The chemical problem at this site was how to grip a surface where greasy side chains lay right beside charged and polar ones, across a helix, the loop after it and neighbouring strands. The target was a DUF4357 domain-containing protein from Halomonas, and the binder was an antibody Fv. All structures and binding effects here came from computer prediction, not laboratory measurement.

The target sequence was: MVFSRDAGDFSAIGYRCVEAASSQAAGASSEQVEPPLTLYLNERGAEGTGREVADGFVVLKCSLARIEETLSIHDYMREQRQLLQMRGVLAPQNGKLIFTQDFRFSSPSTAAGVLVGGSANGRLAWKDLNGVTLKSLQDARLAKI

The starting design was: VH: QVQLQESGAELVRPGASVKLSCKASGYTFTRFFMNWVKQRPGQGLEWIGNINPSNGQTNYNQKFKDKATLTVDKSSNTAYIQLSSPTSEDSAVYYCTRPALEDDYWGQGTTLTVSA VL: DIQLTQSPALMSASPGEKVTMTCSASSSVNDVYWYQQKPRSSPKPWIYLTSKLDSGVPARFSGSGSGTSYSLTISSMEAEDAATYYCQQDRNLTVTFGGGTKLELK

Structure prediction before any mutation:
């Protein structure tokens, strides 16, 4: 892969990718609100960074989606990927589609599907730095209630 | 700096095919769809269609499917709209526009006059 | 195609007045985009994703809405705000514009 995660060395020509930093798009207005946990997806050549938010799932700028789509891709997902390209949120670069900005999806599964270009179970595909799935994180959160 | 430089005003007779151009600079041409929008004098905006410069894929407003053909030349970073069999209804300003969520850009517009 | 109906087609406001114009969709859309156009100029992006201001847009502008009902609001009219405003949507890979609201200075 030609991409480097050292954001300080990236040229501004073509795209601008600093650290996988994003705006604090959700709920940071209260000291009682925990910041969203950063999650990672590495599936079939897709490389995503994202955060769960109150009304969905945010994929962070510089995440990489596959250009190729699986034969099993749902029409809804194909349309979503096309709309994001039409809006300039996804752009082709170096054999992938790069997120040019943060974007909120309705669910982690939709976000994962856009990244992989096919069917994806977001609760299993999204993981924290330790490899713990979103499913396990959510289940642990509910058990504490 | 992003610029969309459209071709100059055109005066054509009915039936004479015309091809308008939009030269892009200041960004990577293949990363963004190019759209074309029509505006008749004193009237609103009509989307004609768009094209993905990376692969040539097009989407057309059904109203314009038999009127307009969108193409690109990646080597010159130029998008084209060709209008077949122009009539007076095709007299309008034609804009090329490169959408992005925040940094959407519009060309200056090309005035087409179709006159008997 | 999803039709966008803008109301009113024409309105006037004095400096300092609150201005609200609407954009109604024939079926639910995801988001609406707004453009400002002055005579002899190309449209300028004004509001994206329903409520986010484009670069350089004064803070007196705001956008809101969901489903089929969207609006653009100017909290306090300024002379420079006189223009025609268009809403736009792109659901189903098909872009449509509203017919415009022409805002004149009274």
């Amino acid at each position: 892969m030609v991409f480097s995660r050292d954001a300080g060395d990236f040229s501004a020509i073509g795209y601008r990718c600093v650290e996988a930093a994003s705006s604090q798009a959700a709920g940071a207005s209260s000291e009682q609100v925990e910041p969203p946990l950063t999650l990672y997806l590495n599936e079939r050549g897709a490389e995503g960074t994202g955060r769960e938010v109150a009304d969905g799932f945010v994929v962070l700028k510089c995440s990489l989606a596959r250009i190729e789509e699986t034969l099993s891709i749902h029409d809804y997902m194909r349309e979503q990927r096309q709309l994001l390209q039409m809006r300039g949120v996804l752009a082709p670069q170096n054999g992938k589609l790069i997120f040019t900005q943060d974007f909120r999806f309705s669910s982690p599964s939709t976000a994962a599907g856009v990244l992989v270009g096919g069917s994806a179970n977001g609760r299993l595909a999204w993981k924290d730095l330790n490899g713990v799935t979103l499913k396990s994180l959510q289940d642990a959160r509910l058990a504490k209630i | 700096q992003v610029q969309l430089q459209e071709s100059g005003a055109e005066l054509v007779r009915p039936g004479a095919s015309v091809k308008l151009s939009c030269k892009a600079s200041g960004y990577t041409f293949t990363r963004f769809f190019m759209n074309w929008v029509k505006q008749r004098p004193g009237q609103g905006l009509e989307w004609i269609g768009n094209i993905n410069p990376s692969n040539g894929q097009t989407n057309y407003n059904q109203k314009f499917k038999d009127k307009a053909t969108l193409t690109v030349d990646k080597s010159s970073n130029t998008a084209y709209i060709q209008l077949s069999s122009p009539t007076s209804e095709d007299s309008a300003v034609y804009y090329c526009t490169r959408p992005a969520l925040e940094d959407d850009y519009w060309g200056q517009g090309t005035t087409l006059t179709v006159s008997a | 195609d999803i039709q966008l109906t803008q109301s009113p087609a024409l309105m006037s406001a004095s400096p300092g007045e609150k201005v609200t114009m609407t954009c109604s969709a024939s079926s639910s859309v995801n988001d609406v985009y707004w453009y400002q156009q002055k005579p002899r100029s190309s449209p300028k992006p004004w509001i994206y994703l329903t409520s986010k201001l484009d670069s350089g847009v004064p803070a007196r502008f705001s956008g809101s809405g969901s489903g089929t009902s969207y609006s653009l609001t100017i909290s306090s009219m300024e002379a420079e705000d006189a223009a025609t405003y268009y809403c736009q949507q792109d659901r189903n890979l098909t872009v449509t514009f509203g017919g415009g609201t022409k805002l004149e200075l009274k």

Numbering runs sequentially along each chain, without an antibody scheme. Binder residues carry VH or VL, and the rest are the target's.

The first step was VL Asp90→Arg + VL Leu93→Lys, both in CDR-L3. The aspartate lay against Leu83 and formed a salt bridge with Arg87, while the leucine covered Glu79, Gln82, Leu83 and Met86 on the helix. The variant was predicted to associate far less readily than the starting design. It could not be placed reliably, plausibly because a positive charge now faced Arg87.

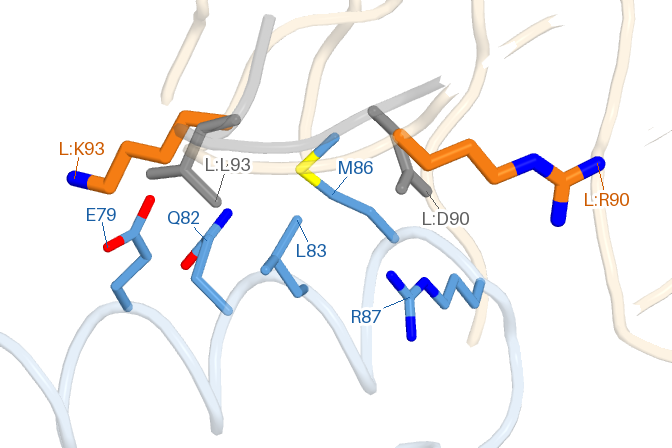
VL Asp90→Arg + VL Leu93→Lys overlaid on the earlier pose, with old side chains gray, new ones orange, and target Glu79, Gln82, Leu83, Met86 and Arg87 blue. Here and below, any dashes link polar atoms that lie close in one sampled model; the text goes by what most predictions agree on, which may be fewer bonds.

Again from the start came VH Asn50→Asp + VL Asp90→Asn. The CDR-H2 asparagine grazed Met86, and the aspartate paired with Arg87. So mutated, the binder was expected to bind far less strongly. No dependable pose emerged. An amide keeps aspartate's shape without its charge, which suggested that the salt bridge mattered, although the new acid near Met86 could also have hurt.

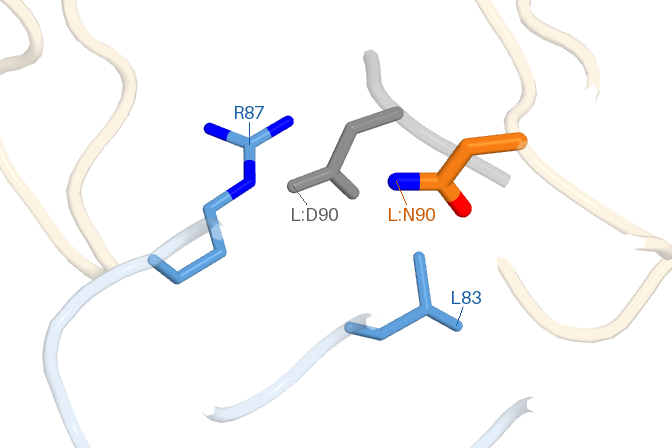
VL Asp90→Asn beside Leu83 and Arg87.

VL Tyr33→Ala + VL Asp90→Gly changed a CDR-L1 ring that brushed Arg87, along with that arginine's salt-bridge partner. As a result, predicted affinity fell sharply. The binding mode became uncertain, perhaps because such small residues offered Arg87 neither cover nor countercharge.

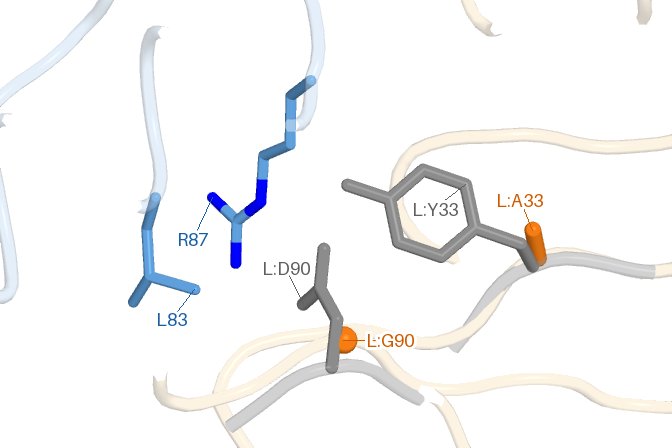
VL Tyr33→Ala + VL Asp90→Gly overlaid on the earlier pose, near Leu83 and Arg87.

Next came VH Ser54→Ala + VH Pro99→Asn. The CDR-H2 serine just reached Pro92, and the CDR-H3 proline skimmed Met86, Arg87 and Gly88. The pair left computed affinity roughly conserved and was not kept. The replacements made the same faint contacts, so little seemed to have been gained or lost.

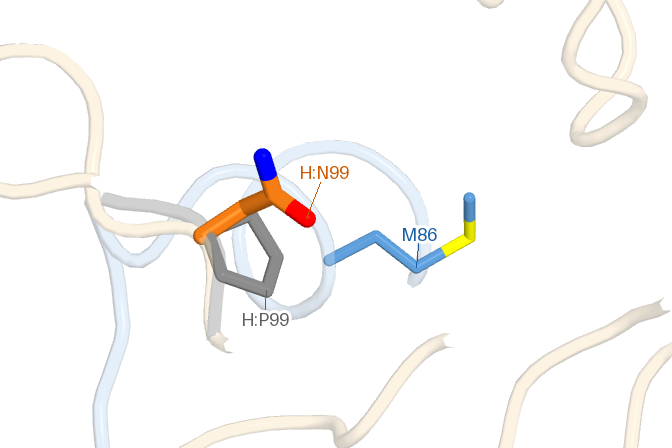
VH Pro99→Asn beside Met86.

In VH Phe32→Leu + VL Asn30→Pro, the CDR-H1 phenylalanine had rested on Gly88, while the CDR-L1 asparagine had no lasting contact. This step was predicted to more or less preserve affinity, and the starting design stayed. Leucine still covered Gly88, apparently making a ring dispensable there, and proline only grazed Arg87.

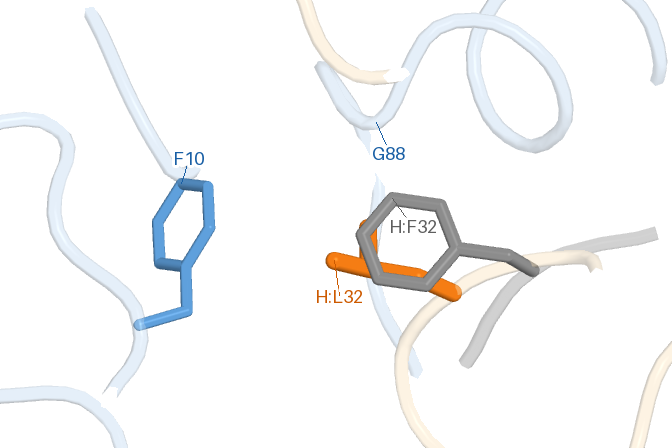
VH Phe32→Leu with Phe10 and Gly88.

VH Phe33→Asn + VL Asn92→Lys replaced a CDR-H1 ring lying on Gln85 and Met86, and a CDR-L3 residue linked to Glu79 by a backbone hydrogen bond. The modelled variant associated far less readily and had no trustworthy pose. Losing the nonpolar cover over Met86 was a likely cause, though the lysine's share could not be separated.

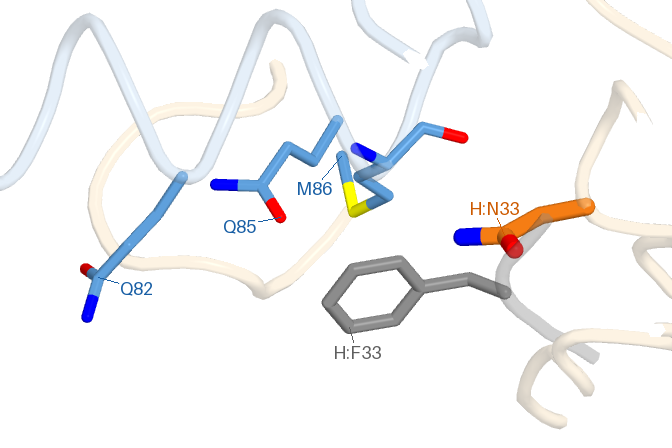
VH Phe33→Asn with Gln82, Gln85 and Met86.

VH Phe32→Tyr + VH Ser54→Tyr revisited the ring on Gly88 and the serine at the edge of Pro92. With these mutations the binder was predicted to bind more strongly, and it became the best design so far. VH Tyr32 retained the Gly88 contact, while VH Tyr54 settled against Pro92. Aromatic faces suit proline rings, which may explain the gain, but neither mutation was tested alone.

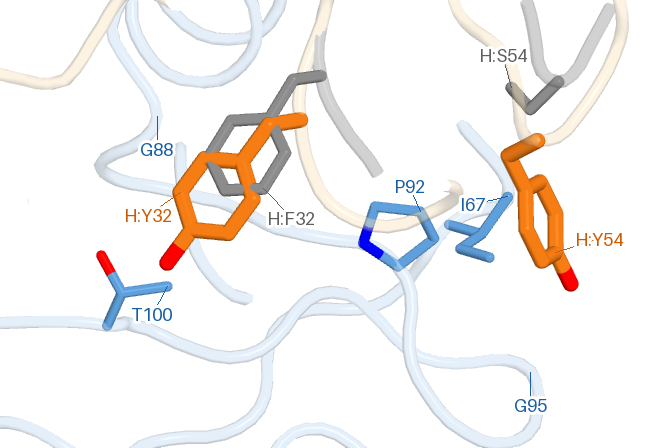
VH Phe32→Tyr + VH Ser54→Tyr with target residues including Gly88 and Pro92.

On that background, VH Phe33→Leu + VL Asp90→Ser altered the ring over Gln85 and Met86 and the acid facing Arg87. Computed affinity decreased steeply, and no convincing complex formed. Keeping a hydrophobic side chain in VH was apparently not enough with both the ring and the charge gone.

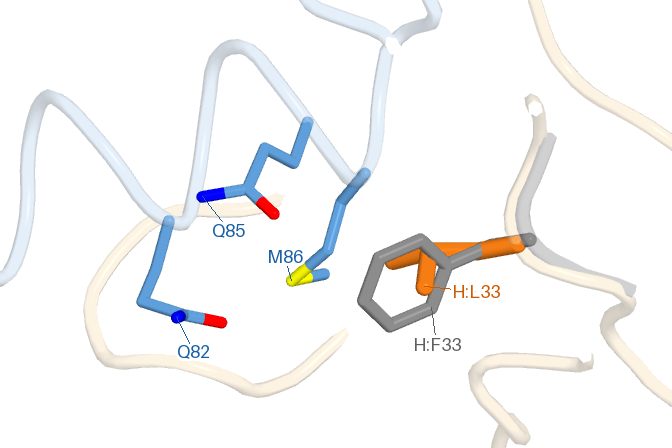
VH Phe33→Leu overlaid on the earlier pose, near Gln82, Gln85 and Met86.

VH Phe33→Arg + VH Leu101→Trp changed the same ring and a CDR-H3 leucine that touched Arg87, Val89, Gln101 and Phe103, with a hydrogen bond between its backbone and that of Arg87. Together they gave a severely compromised predicted affinity. The pose was unresolved. Arginine may have suited Met86 poorly, or tryptophan may have been too bulky.

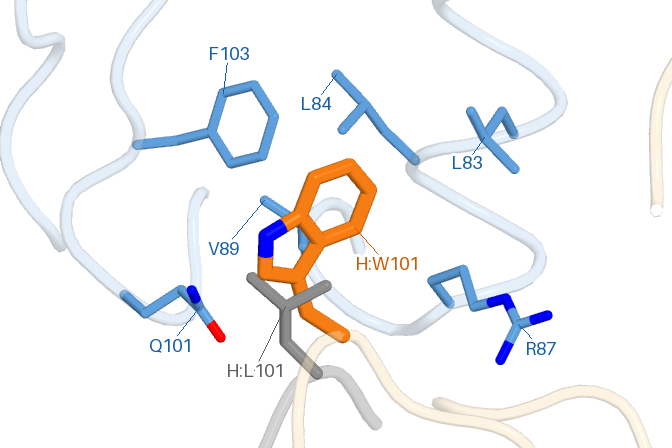
VH Leu101→Trp among Leu83, Leu84, Arg87, Val89, Gln101 and Phe103.

In VH Arg31→Val + VL Arg91→Lys, the CDR-H1 arginine had leaned on Ala91, and the CDR-L3 arginine had scarcely reached Glu79. Compared with the best design so far, the pair was predicted to enhance affinity, and both were carried forward. Valine contacted Gly88 and Ala91, while lysine still only brushed Glu79. The pose also shifted: VH Tyr32 met Arg87, and backbone hydrogen bonds joined VH Phe33 to Met86 and VH Ala100 to Arg87, while the one from VH Leu101 disappeared. The benefit may have come from this reseating as a whole.

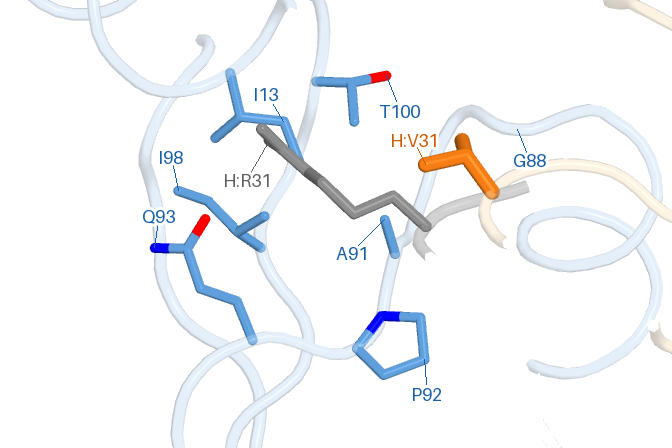
VH Arg31→Val with target residues including Gly88, Ala91 and Pro92.

VH Tyr54→Ser + VH Leu101→Asp exchanged the ring on Pro92 and the leucine now resting on Val89 and Phe103. This variant was expected to associate far less readily, and its placement was unreliable. A carboxylate in a hydrophobic patch was probably costly, on top of losing the tyrosine.

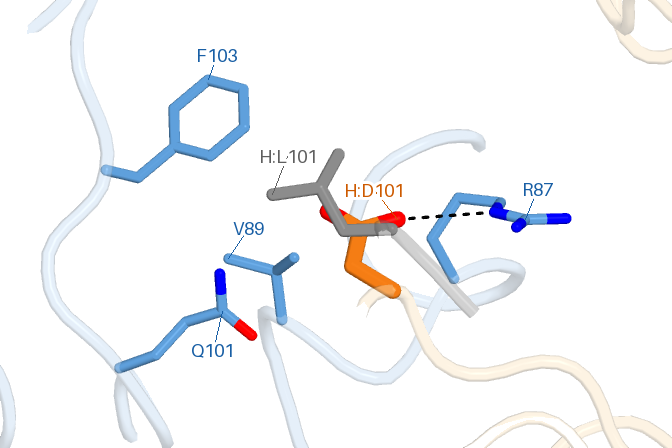
VH Leu101→Asp with Arg87, Val89, Gln101 and Phe103.

Then came VH Thr28→Ser + VL Leu93→Lys. The CDR-H1 threonine grazed Ser11, and the leucine lay across Gln82, Leu83 and Met86. The modelled binder bound about as strongly, and neither mutation was adopted. Serine made no persistent contact, and lysine kept only Gln82. VL Lys91 moved against Glu79, perhaps offsetting the loss of VH Pro99's packing on Met86 and VL Asn92's hydrogen bond. This tolerance pointed to VL Asp90→Arg as the likelier culprit in the first step.

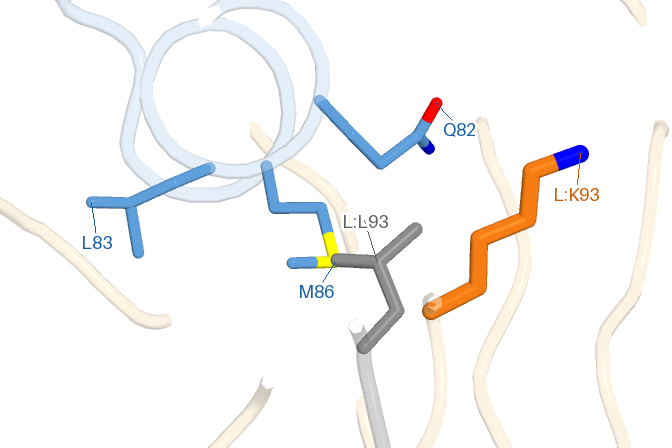
VL Leu93→Lys with Gln82, Leu83 and Met86.

In VH Leu101→Phe + VL Asp90→Glu, the leucine had touched Val89 and Phe103, and the aspartate had contacted Leu83 and Met86 while pairing with Arg87. Predicted affinity increased, making this the best design so far. Phenylalanine additionally reached Leu83, Leu84 and Arg87. Glutamate kept its predecessor's contacts, salt bridge included, and also lay against Arg87. Either or both may have helped by extending reach while retaining the chemistry.

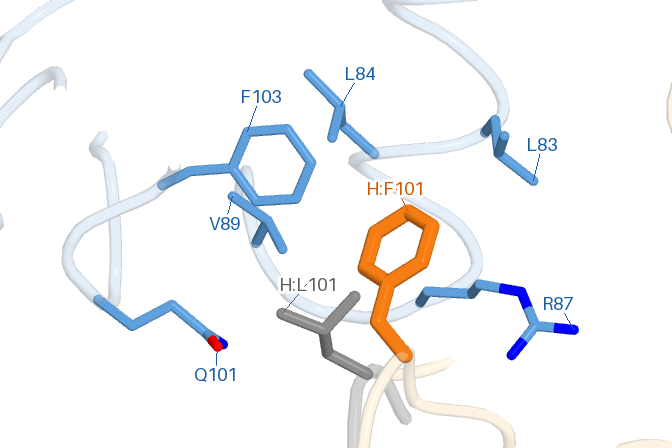
VH Leu101→Phe among Leu83, Leu84, Arg87, Val89, Gln101 and Phe103.

VH Pro99→Asn + VH Asp104→Gln changed a proline by now seated on Met86 and Arg87, and a CDR-H3 aspartate without a stable target contact. Computed affinity was compromised, and the pair was dropped. Asparagine only skimmed those two residues, glutamine grazed Arg87, and VL Glu90 lost its packing on both. The same proline mutation had been tolerated when its contacts were faint, so either the proline had grown more important or the glutamine was responsible.

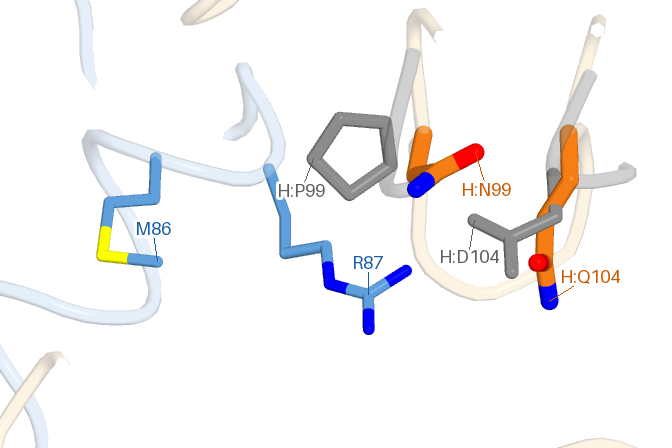
VH Pro99→Asn + VH Asp104→Gln beside Met86 and Arg87.

VH Phe33→Ile + VH Asp104→Thr replaced that same aspartate and the phenylalanine that covered Gln85 and Met86 and bonded to the Met86 backbone. The step was predicted to reduce affinity greatly. Threonine gained a hydrogen bond to Arg87, but isoleucine hardly reached the helix. VH Pro99 lost its packing on Met86, VL Glu90 its packing on Arg87, and VL Asn92 its bond to Glu79. The shorter, branched side chain probably could not stand in for the ring.

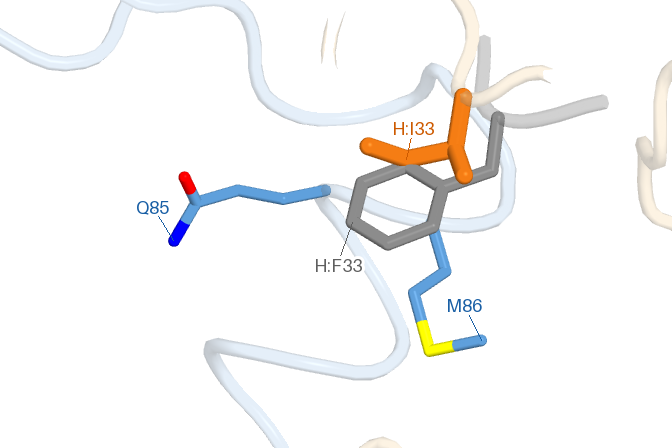
VH Phe33→Ile beside Gln85 and Met86.

The best design overall, predicted to bind far better than the start, carried VH Arg31→Val + VH Phe32→Tyr + VH Ser54→Tyr + VH Leu101→Phe + VL Asp90→Glu + VL Arg91→Lys.

Its sequence was: VH: QVQLQESGAELVRPGASVKLSCKASGYTFTVYFMNWVKQRPGQGLEWIGNINPYNGQTNYNQKFKDKATLTVDKSSNTAYIQLSSPTSEDSAVYYCTRPAFEDDYWGQGTTLTVSA VL: DIQLTQSPALMSASPGEKVTMTCSASSSVNDVYWYQQKPRSSPKPWIYLTSKLDSGVPARFSGSGSGTSYSLTISSMEAEDAATYYCQQEKNLTVTFGGGTKLELK

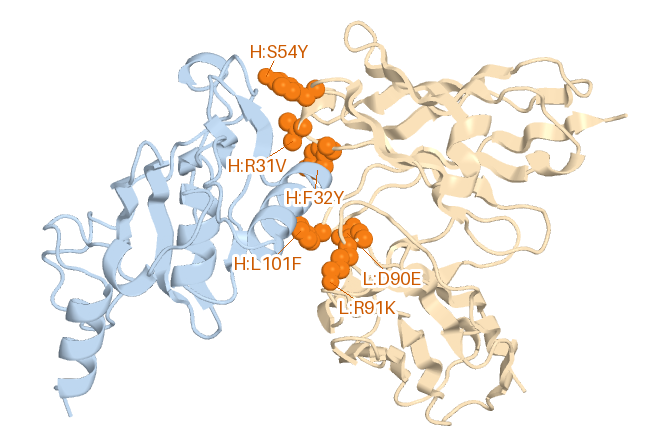
The whole final complex, with the target pale blue, the binder pale orange and side chains differing from the start as orange spheres.

So what did this target want? With mutations always paired, the lessons remained inferences, but the predictions favored an interface centred on Met86 and Arg87. They favored an acid at VL 90 to pair with Arg87, phenylalanine at VH 33 over Gln85 and Met86, and a hydrophobic residue at VH 101, with phenylalanine reaching most of the patch around Val89 and Phe103. Around that core, the preferred design had proline at VH 99, valine at VH 31 and tyrosines at VH 32 and VH 54, while VH 28 and VL 93 were forgiving. The predictions argued against neutralizing or reversing the charge at VL 90, trading the VH 33 ring for a polar or aliphatic side chain, and placing an acid, or possibly tryptophan, at VH 101.